Redesigning a nanobody against a DUF473 domain-containing protein

The target is a DUF473 domain-containing protein from Methanosarcinaceae.

Target sequence: MEYIALTGIADSVIEILKKHELRTLEIRNPQNFFGVLGLNAGDSVLLTSTSLQDLTDGTSGLIAKVIQKEISVHSFVSSNDLYIEERETLSARIQLECRHMARVRSVISNEIGKPVRVDARDISCYEAR

Starting nanobody, numbered sequentially along the chain: QVQLVESGGGLVQAGGSLRLSCAASGSTFSDMVMGWYRQAPGKQRELVAVIFWDGKTNYADSVEGRSTISSDNAKNTVYLQLSSLKPEDTAVYYCNAMEEDPRDQNEILLYWGQGTQVTVSS

Here is the predicted structure of the unmutated complex.
């Protein structure tokens, strides 16, 4: 199965999602943000605590269904003695429903500015750590 | 540095259609995610549609089935076709370009157009 992967998700967040089965996450990391842009409600996504750099075959992940997403643009002003700077940041809020575990068989793409894509085989929740 | 210029906004009756255009200059599309956002008075700016440099698209739920984002790479132009317009679609529509900052991979570089007003009368 091919999935968009969200990487570097804290283990504690993944464990909460397993226990409560439904959770909303805030995504600020650029690579994961591009991944969320590529997702629609009803899609499945792989979440892993493994970093993008360490993602490889054998990596374990949680498969979740996208229930909904919201993209937010945030503006703030910063200043110092020399100048005033207005900056914008992007974030996504994504509501996920836990489905099952999977193990990565191969990384299909991980290029800068693209969603991370993996091929993974489904496994039972009890087989994953 | 990327400059974005929107056009095609205006007043339209409910049920009508509009095509918004965004011309980009100063750089190429090849490594960018392009998109349209909108902002109604008193509300946060929200995503409408995005198009990746490989042609894949994604739409907000509120416009899915009523909008089409497309690009013409030869003209460095992105389009948003809106149809079956509703009064709640009234907003300023902004063209956006995004890329990873080559100097800091933890940052997204954002470029915005000036916006074009779309007003849908009932």
């Amino acid at each position: 199965m091919e999935y968009i992967a969200l990487t570097g998700i804290a283990d504690s967040v993944i464990e909460i999602l397993k226990k409560h089965e439904l959770r909303t996450l805030e995504i600020r990391n650029p690579q994961n943000f591009f991944g969320v842009l590529g997702l629609n409600a009803g899609d499945s996504v792989l979440l892993t605590s493994t970093s993008l750099q360490d993602l490889t075959d054998g990596t374990s992940g949680l498969i979740a269904k996208v229930i909904q997403k919201e993209i937010s643009v945030h503006s703030f002003v910063s200043s110092n003695d020399l100048y005033i700077e207005e900056r914008e940041t992007l974030s996504a809020r994504i509501q996920l429903e836990c489905r099952h575990m999977a193990r990565v068989r191969s990384v299909i793409s991980n290029e800068i500015g693209k969603p991370v894509r993996v091929d993974a085989r489904d496994i039972s929740c009890y087989e994953a750590r | 540095q990327v400059q974005l210029v929107e056009s095609g906004g205006g007043l339209v009756q409910a049920g009508g259609s509009l095509r918004l255009s965004c011309a980009a200059s100063g750089s190429t599309f090849s490594d960018m995610v392009m998109g349209w956002y909108r902002q109604a008075p008193g509300k946060q700016r929200e995503l409408v549609a995005v198009i990746f440099w490989d042609g894949k698209t994604n739409y907000a739920d509120s416009v899915e089935g009523r909008s089409t984002i497309s690009s013409d790479n030869a003209k460095n132009t992105v389009y948003l076709q809106l149809s079956s317009l509703k009064p709640e679609d009234t907003a300023v529509y902004y063209c956006n370009a995004m890329e990873e900052d080559p100097r800091d991979q933890n940052e997204i570089l954002l470029y915005w157009g000036q916006g074009t007003q779309v007003t849908v009368s009932s």

Every structure and binding outcome here is a computer prediction, and none has been measured in an experiment.

1. What does F52L/M98Y do to the starting nanobody? Prediction: affinity falls. In the starting design, F52 in CDR2 rests against target L37, G38 and P115, while M98 in CDR3 meets target L37 and L90. Leucine gives up a broad aromatic face, and tyrosine puts a rigid ring and a hydroxyl where a flexible, nonpolar chain was. Either could spoil the fit, but the candidate cannot be placed reliably on the target, so the cause stays open. The starting design remains the incumbent, the best so far.

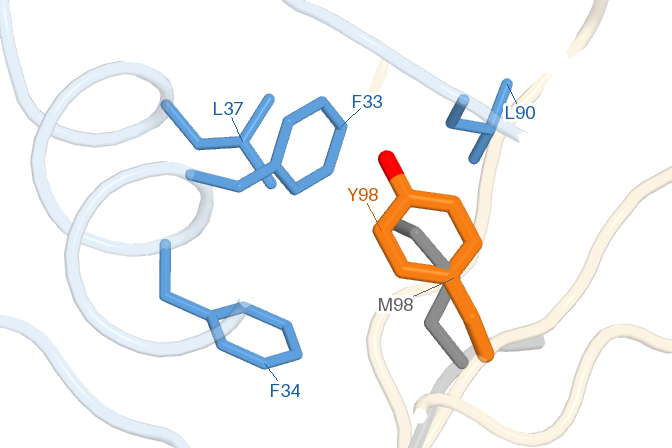
M98Y beside target F33, F34, L37 and L90, with the old side chain in gray, the new one in orange and target residues in blue. These views use one predicted model apiece and draw its polar contacts as dashes; the description keeps to bonds found in a majority of the models.

2. How does the nanobody fare with K56Y/M98F? Prediction: it is expected to be a weaker binder. K56 in CDR2 lies near target R117, and tyrosine would remove that pairing of positive charges. Phenylalanine keeps position 98 hydrophobic but stiffens it. Again no trustworthy pose emerges. Both candidates so far put a ring at 98, hinting that methionine suits the space by target L37 and L90 better, though neither tests this alone. The edits are dropped.

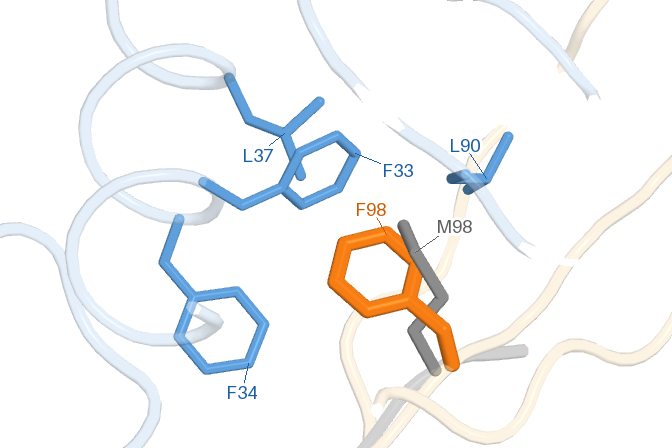
M98F shown with target F33, F34, L37 and L90.

3. What follows from Y59K/I108T? Prediction: the pair is disfavored by the calculation. Y59 in CDR2 only grazes target N40, whereas I108 in CDR3 lies against target P30 and F33. A smaller, more polar threonine would plausibly cover those nonpolar rings less well. The candidate's placement is too uncertain to show new contacts, and the lysine may also contribute. The incumbent stays.

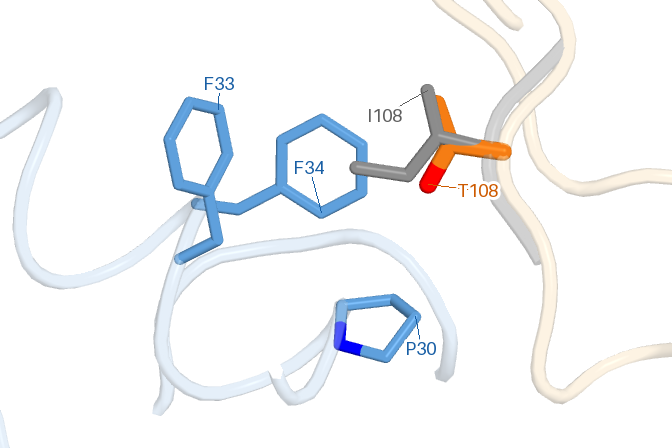
I108T with target P30, F33 and F34.

4. What is the effect of N58T/E100I? Prediction: affinity rises. In CDR3, E100 touches target P30 and I112 and hydrogen-bonds to the backbone of G113. Isoleucine gives up that bond but contacts all of these residues and reaches F34 as well, probably a better match than a carboxylate for such oily surroundings. In CDR2, T58 keeps the asparagine's hydrogen bond to the target L37 backbone and leans on G38 and N40, but loses the bonds to L39, N40 and K69. Binder Q105 also comes to touch target I112. Both edits enter the new incumbent.

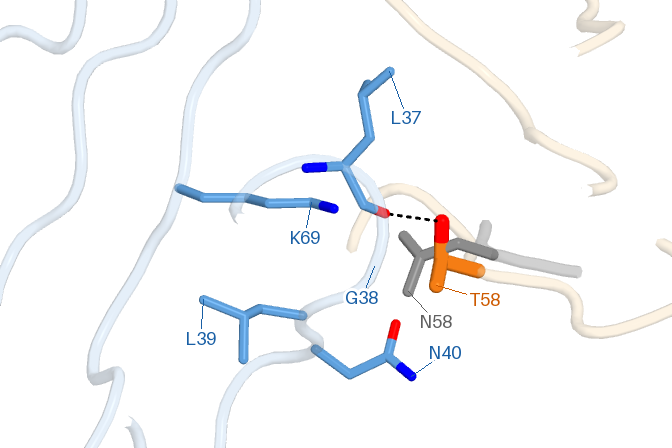
N58T among target L37, G38, L39, N40 and K69.

5. What happens when CDR3 takes I108L/L110V? Prediction: a gain in affinity. L108 covers target P30, F33 and F34, just as isoleucine does in the incumbent. The shorter V110 keeps target L90 but withdraws from E88 and T89. Nearby, binder M98 exchanges target L37 for F33 and binder I100 reaches target Q31, while binder T58 slips off target N40. The loop may settle more comfortably against the target helix, although the contacts do not show which edit is responsible. Both are carried forward.

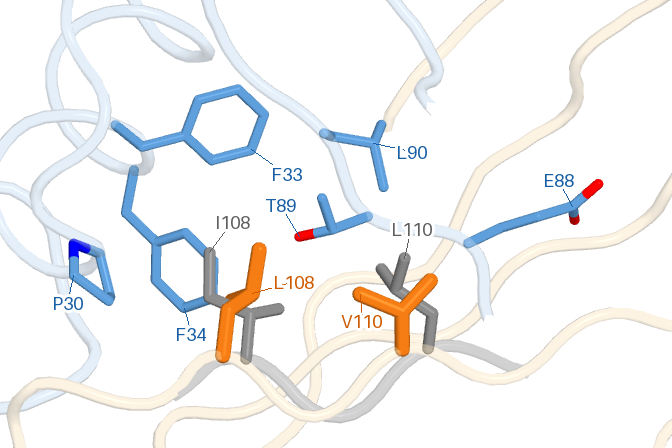
I108L/L110V with target P30, F33, F34, E88, T89 and L90.

6. Does K56Y/N96I make a difference? Prediction: affinity is essentially unchanged. In place of a like charge beside target R117, Y56 offers hydrogen bonds to R117 and the G38 backbone, and lays its ring against G38, P115 and R117. Position 96 in CDR3 merely skims target L90 with either side chain. Losses elsewhere may offset the tyrosine's contacts: binder F52 leaves target G38, though it gains F34 and K114, and binder M98 and I100 leave target F33 and I112, respectively. Since tyrosine is tolerated here, M98F becomes the likelier culprit in candidate 2. The incumbent is retained.

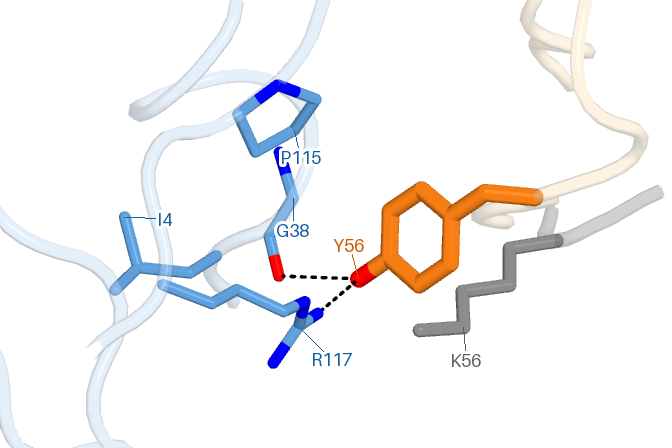
K56Y alongside target I4, G38, P115 and R117.

7. How does V33F/W53E compare with the incumbent? Prediction: a loss of affinity. Binder V33 in CDR1 touches target F34, and phenylalanine extends that contact to G113, K114 and P115. In CDR2, W53 spreads across target F34, G113 and K114, whereas glutamate offers only a salt bridge to K114. That bridge may be poor compensation for the tryptophan's broad surface, or the new phenylalanine may crowd the site. Neither edit is kept.

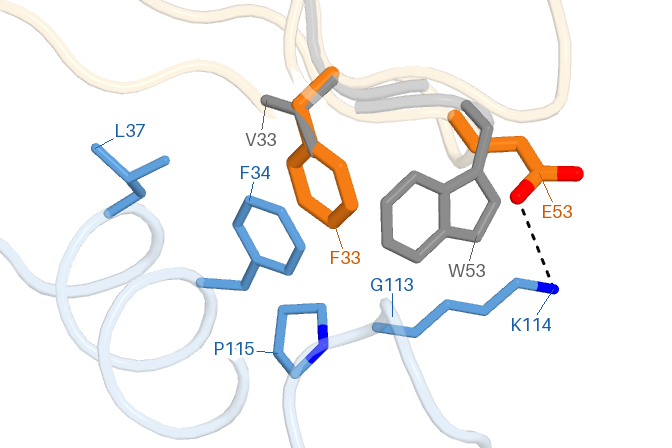
V33F/W53E with target F34, L37, G113, K114 and P115.

8. What comes of T58N, which restores the starting residue? Prediction: the candidate is expected to be a stronger binder. Like threonine, N58 hydrogen-bonds to the target L37 backbone and touches G38, but its longer amide also bonds to N40. Binder F52 gains target K114, and binder W53 gains target E111 and a hydrogen bond to the G113 backbone. These additions seem to outweigh a few losses, including the bond from binder W112 to target E88. The result also suggests that E100I drove the gain in candidate 4. This design becomes the incumbent.

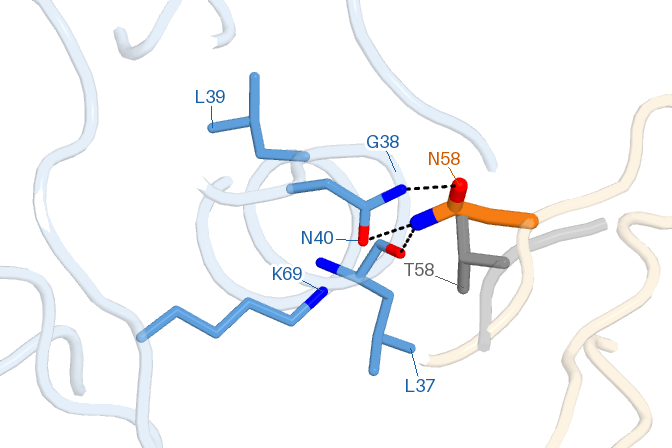
T58N among target L37, G38, L39, N40 and K69.

9. Does N106H alter the picture? Prediction: the edit is harmless but brings no gain. N106 in CDR3 only brushes target N29 and P30, and histidine likewise just skirts P30. Binder V110 loses its touch on target T89, with no evident cost. Position 106 appears too peripheral for this swap to matter, and the incumbent keeps its asparagine.

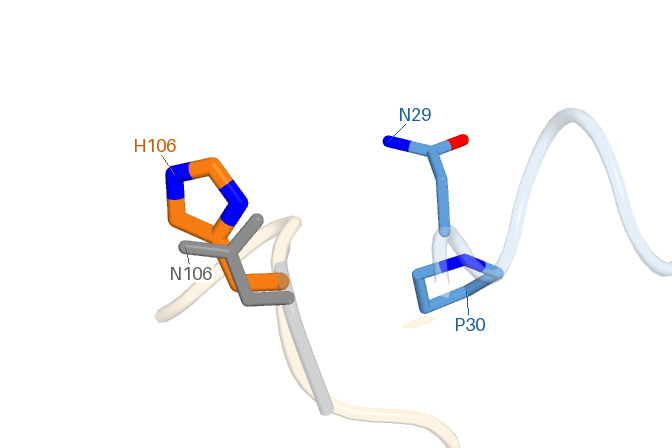
N106H near target N29 and P30.

10. Where does V50I/D54R in CDR2 lead? Prediction: affinity falls sharply. D54 lies against target K114 and forms a salt bridge with it. Arginine loses that attraction and ends up near another positive residue, target R117. I50, although larger than valine, makes only glancing contact with target L37, where V50 sits snugly. Binder F52 also loses target K114, and binder W53 loses target E111 and its bond to G113. The charge reversal is a plausible cause, but this pair does not isolate it. Both edits are discarded.

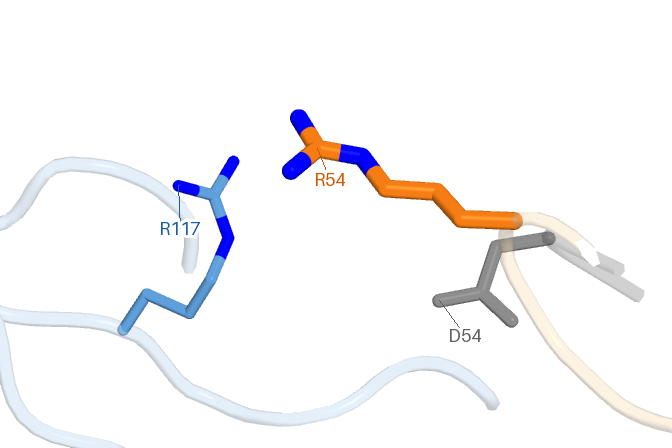
D54R with target R117, the old binder overlaid on the new pose.

11. What does F52V/N58G bring? Prediction: the calculation disfavors it. F52 spans target F34, L37, G38, K114 and P115, while valine reaches only L37 and P115. Glycine at 58 gives up the hydrogen bonds to target N40 and the L37 backbone. Binder T57 picks up a backbone bond to target N40, but that and other new contacts apparently cannot replace both the ring and the amide. The incumbent is unchanged.

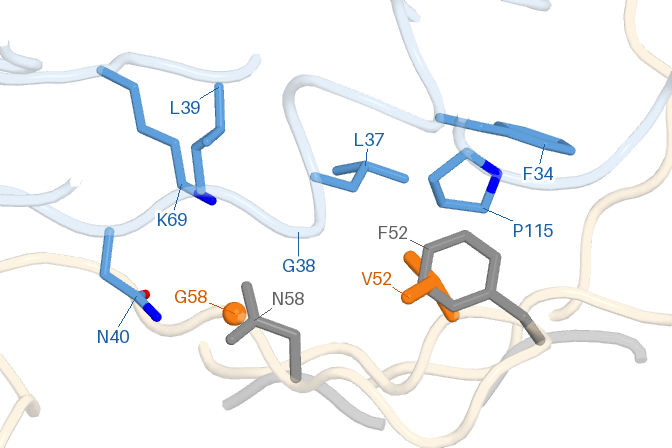
F52V/N58G with target F34, L37, G38, L39, N40, K69 and P115.

12. What about F52D on its own? Prediction: a large loss of affinity. The phenylalanine links the target helix at F34, L37 and G38 to the loop at K114 and P115, and aspartate makes no lasting contact with either. Binder W53 shifts onto target F34 and P115, losing E111 and its bond to G113. A short, charged side chain is probably ill suited to this largely nonpolar patch, even with a lysine nearby. F52 stays.

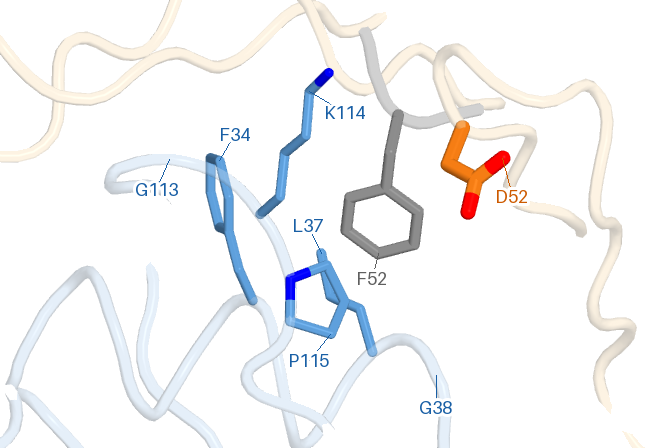
F52D amid target F34, L37, G38, G113, K114 and P115.

13. And what if the edits are F52D/V110S? Prediction: the candidate is expected to be a much weaker binder. D52 again finds no stable partner, and S110 trades valine's contact with target T89 for a faint brush with E88. The nanobody shifts position: binder D31 forms a salt bridge with target K114, while framework Y37 leaves target L90 and framework R45 leaves target V73 and E88. F52D alone already brings a large predicted loss, so the serine's share is unclear. Neither edit is adopted.

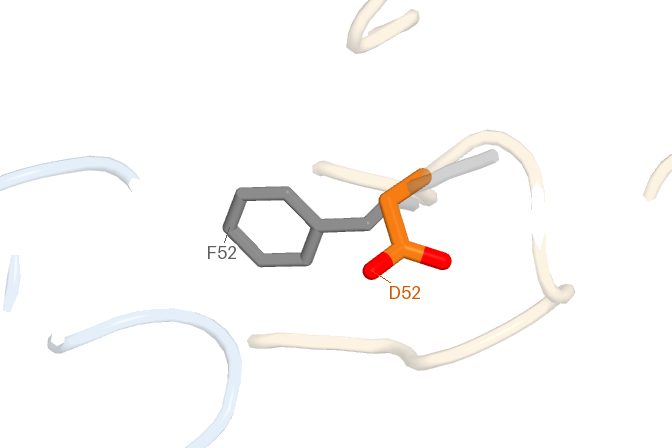
F52D, with the old binder overlaid on the new pose and no target residue near enough to draw.

14. How does D54H/E107R turn out? Prediction: the pair is harmful to binding. Histidine replaces the salt bridge to target K114 with only a slight touch. In CDR3, E107 hardly meets target P30, but arginine there comes close to the like charge of target R87. Both edits remove a negative charge near a basic target residue, and either could explain the decline, despite a regained hydrogen bond from binder W112 to target E88. The incumbent holds.

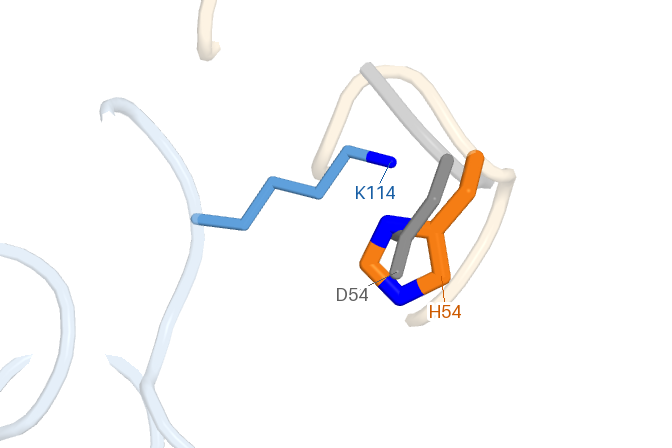
D54H next to target K114.

15. What does Q105Y do in CDR3? Prediction: affinity stays about level. Glutamine sits at the fringe of target P30 and I112, and tyrosine makes fuller contact with I112. Meanwhile binder Y59 loses its backbone hydrogen bond to target N40, and binder V110 leaves target T89. These changes may cancel, and the edit is not taken up.

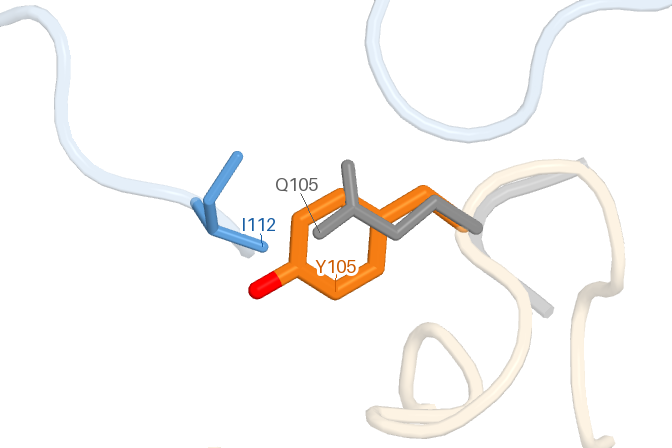
Q105Y beside target I112.

16. What is the consequence of D54A alone? Prediction: affinity drops steeply. Alanine cannot form the salt bridge to target K114 and has no persistent target contact. Its neighbors suffer too, with binder F52 losing target K114 and P115, and binder W53 losing target E111. The aspartate therefore seems to hold CDR2 against this target loop, which fits the predicted losses in the arginine and histidine candidates. D54 stays.

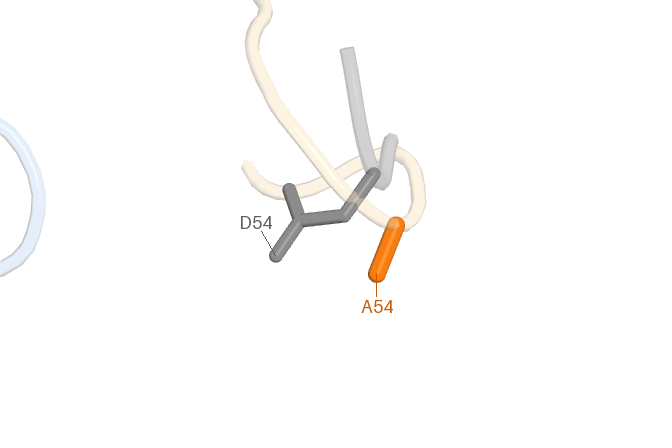
D54A, with the old binder overlaid on the new pose and no target residue within drawing range.

The best design overall is candidate 8, which differs from the start by E100I/I108L/L110V. It is expected to be a much stronger binder than the starting nanobody, and its interface is modelled with confidence.

Final sequence: QVQLVESGGGLVQAGGSLRLSCAASGSTFSDMVMGWYRQAPGKQRELVAVIFWDGKTNYADSVEGRSTISSDNAKNTVYLQLSSLKPEDTAVYYCNAMEIDPRDQNELLVYWGQGTQVTVSS

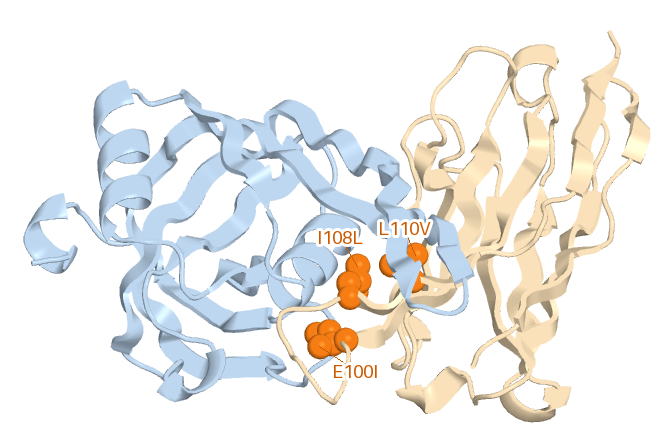
The whole final complex, with the target in pale blue, the binder in pale orange and side chains that differ from the start as orange spheres.

For this target, the predictions favor nonpolar cover for the helix carrying P30, F33, F34 and L37. Binder I100 and L108 supply aliphatic side chains there, beside a flexible M98 and a compact V110. In CDR2 they favor an aromatic ring at 52, an aspartate at 54 to pair with target K114, and an asparagine at 58 to bond with target N40 and the L37 backbone. Single edits support those choices most directly, while the case for tryptophan at 53 rests on a paired edit. Framework Y37, R45 and W112 complete the modelled interface on the target strands at V73, E88 and L90.

The predictions argue against shrinking or charging position 52 and against removing the negative charge at 54. Less certainly, they disfavor rings at 98, a polar residue at 108, and added positive charge near target R87 or R117. Extra contacts from tyrosine at 56 or 105 bring no predicted gain in the candidates tried.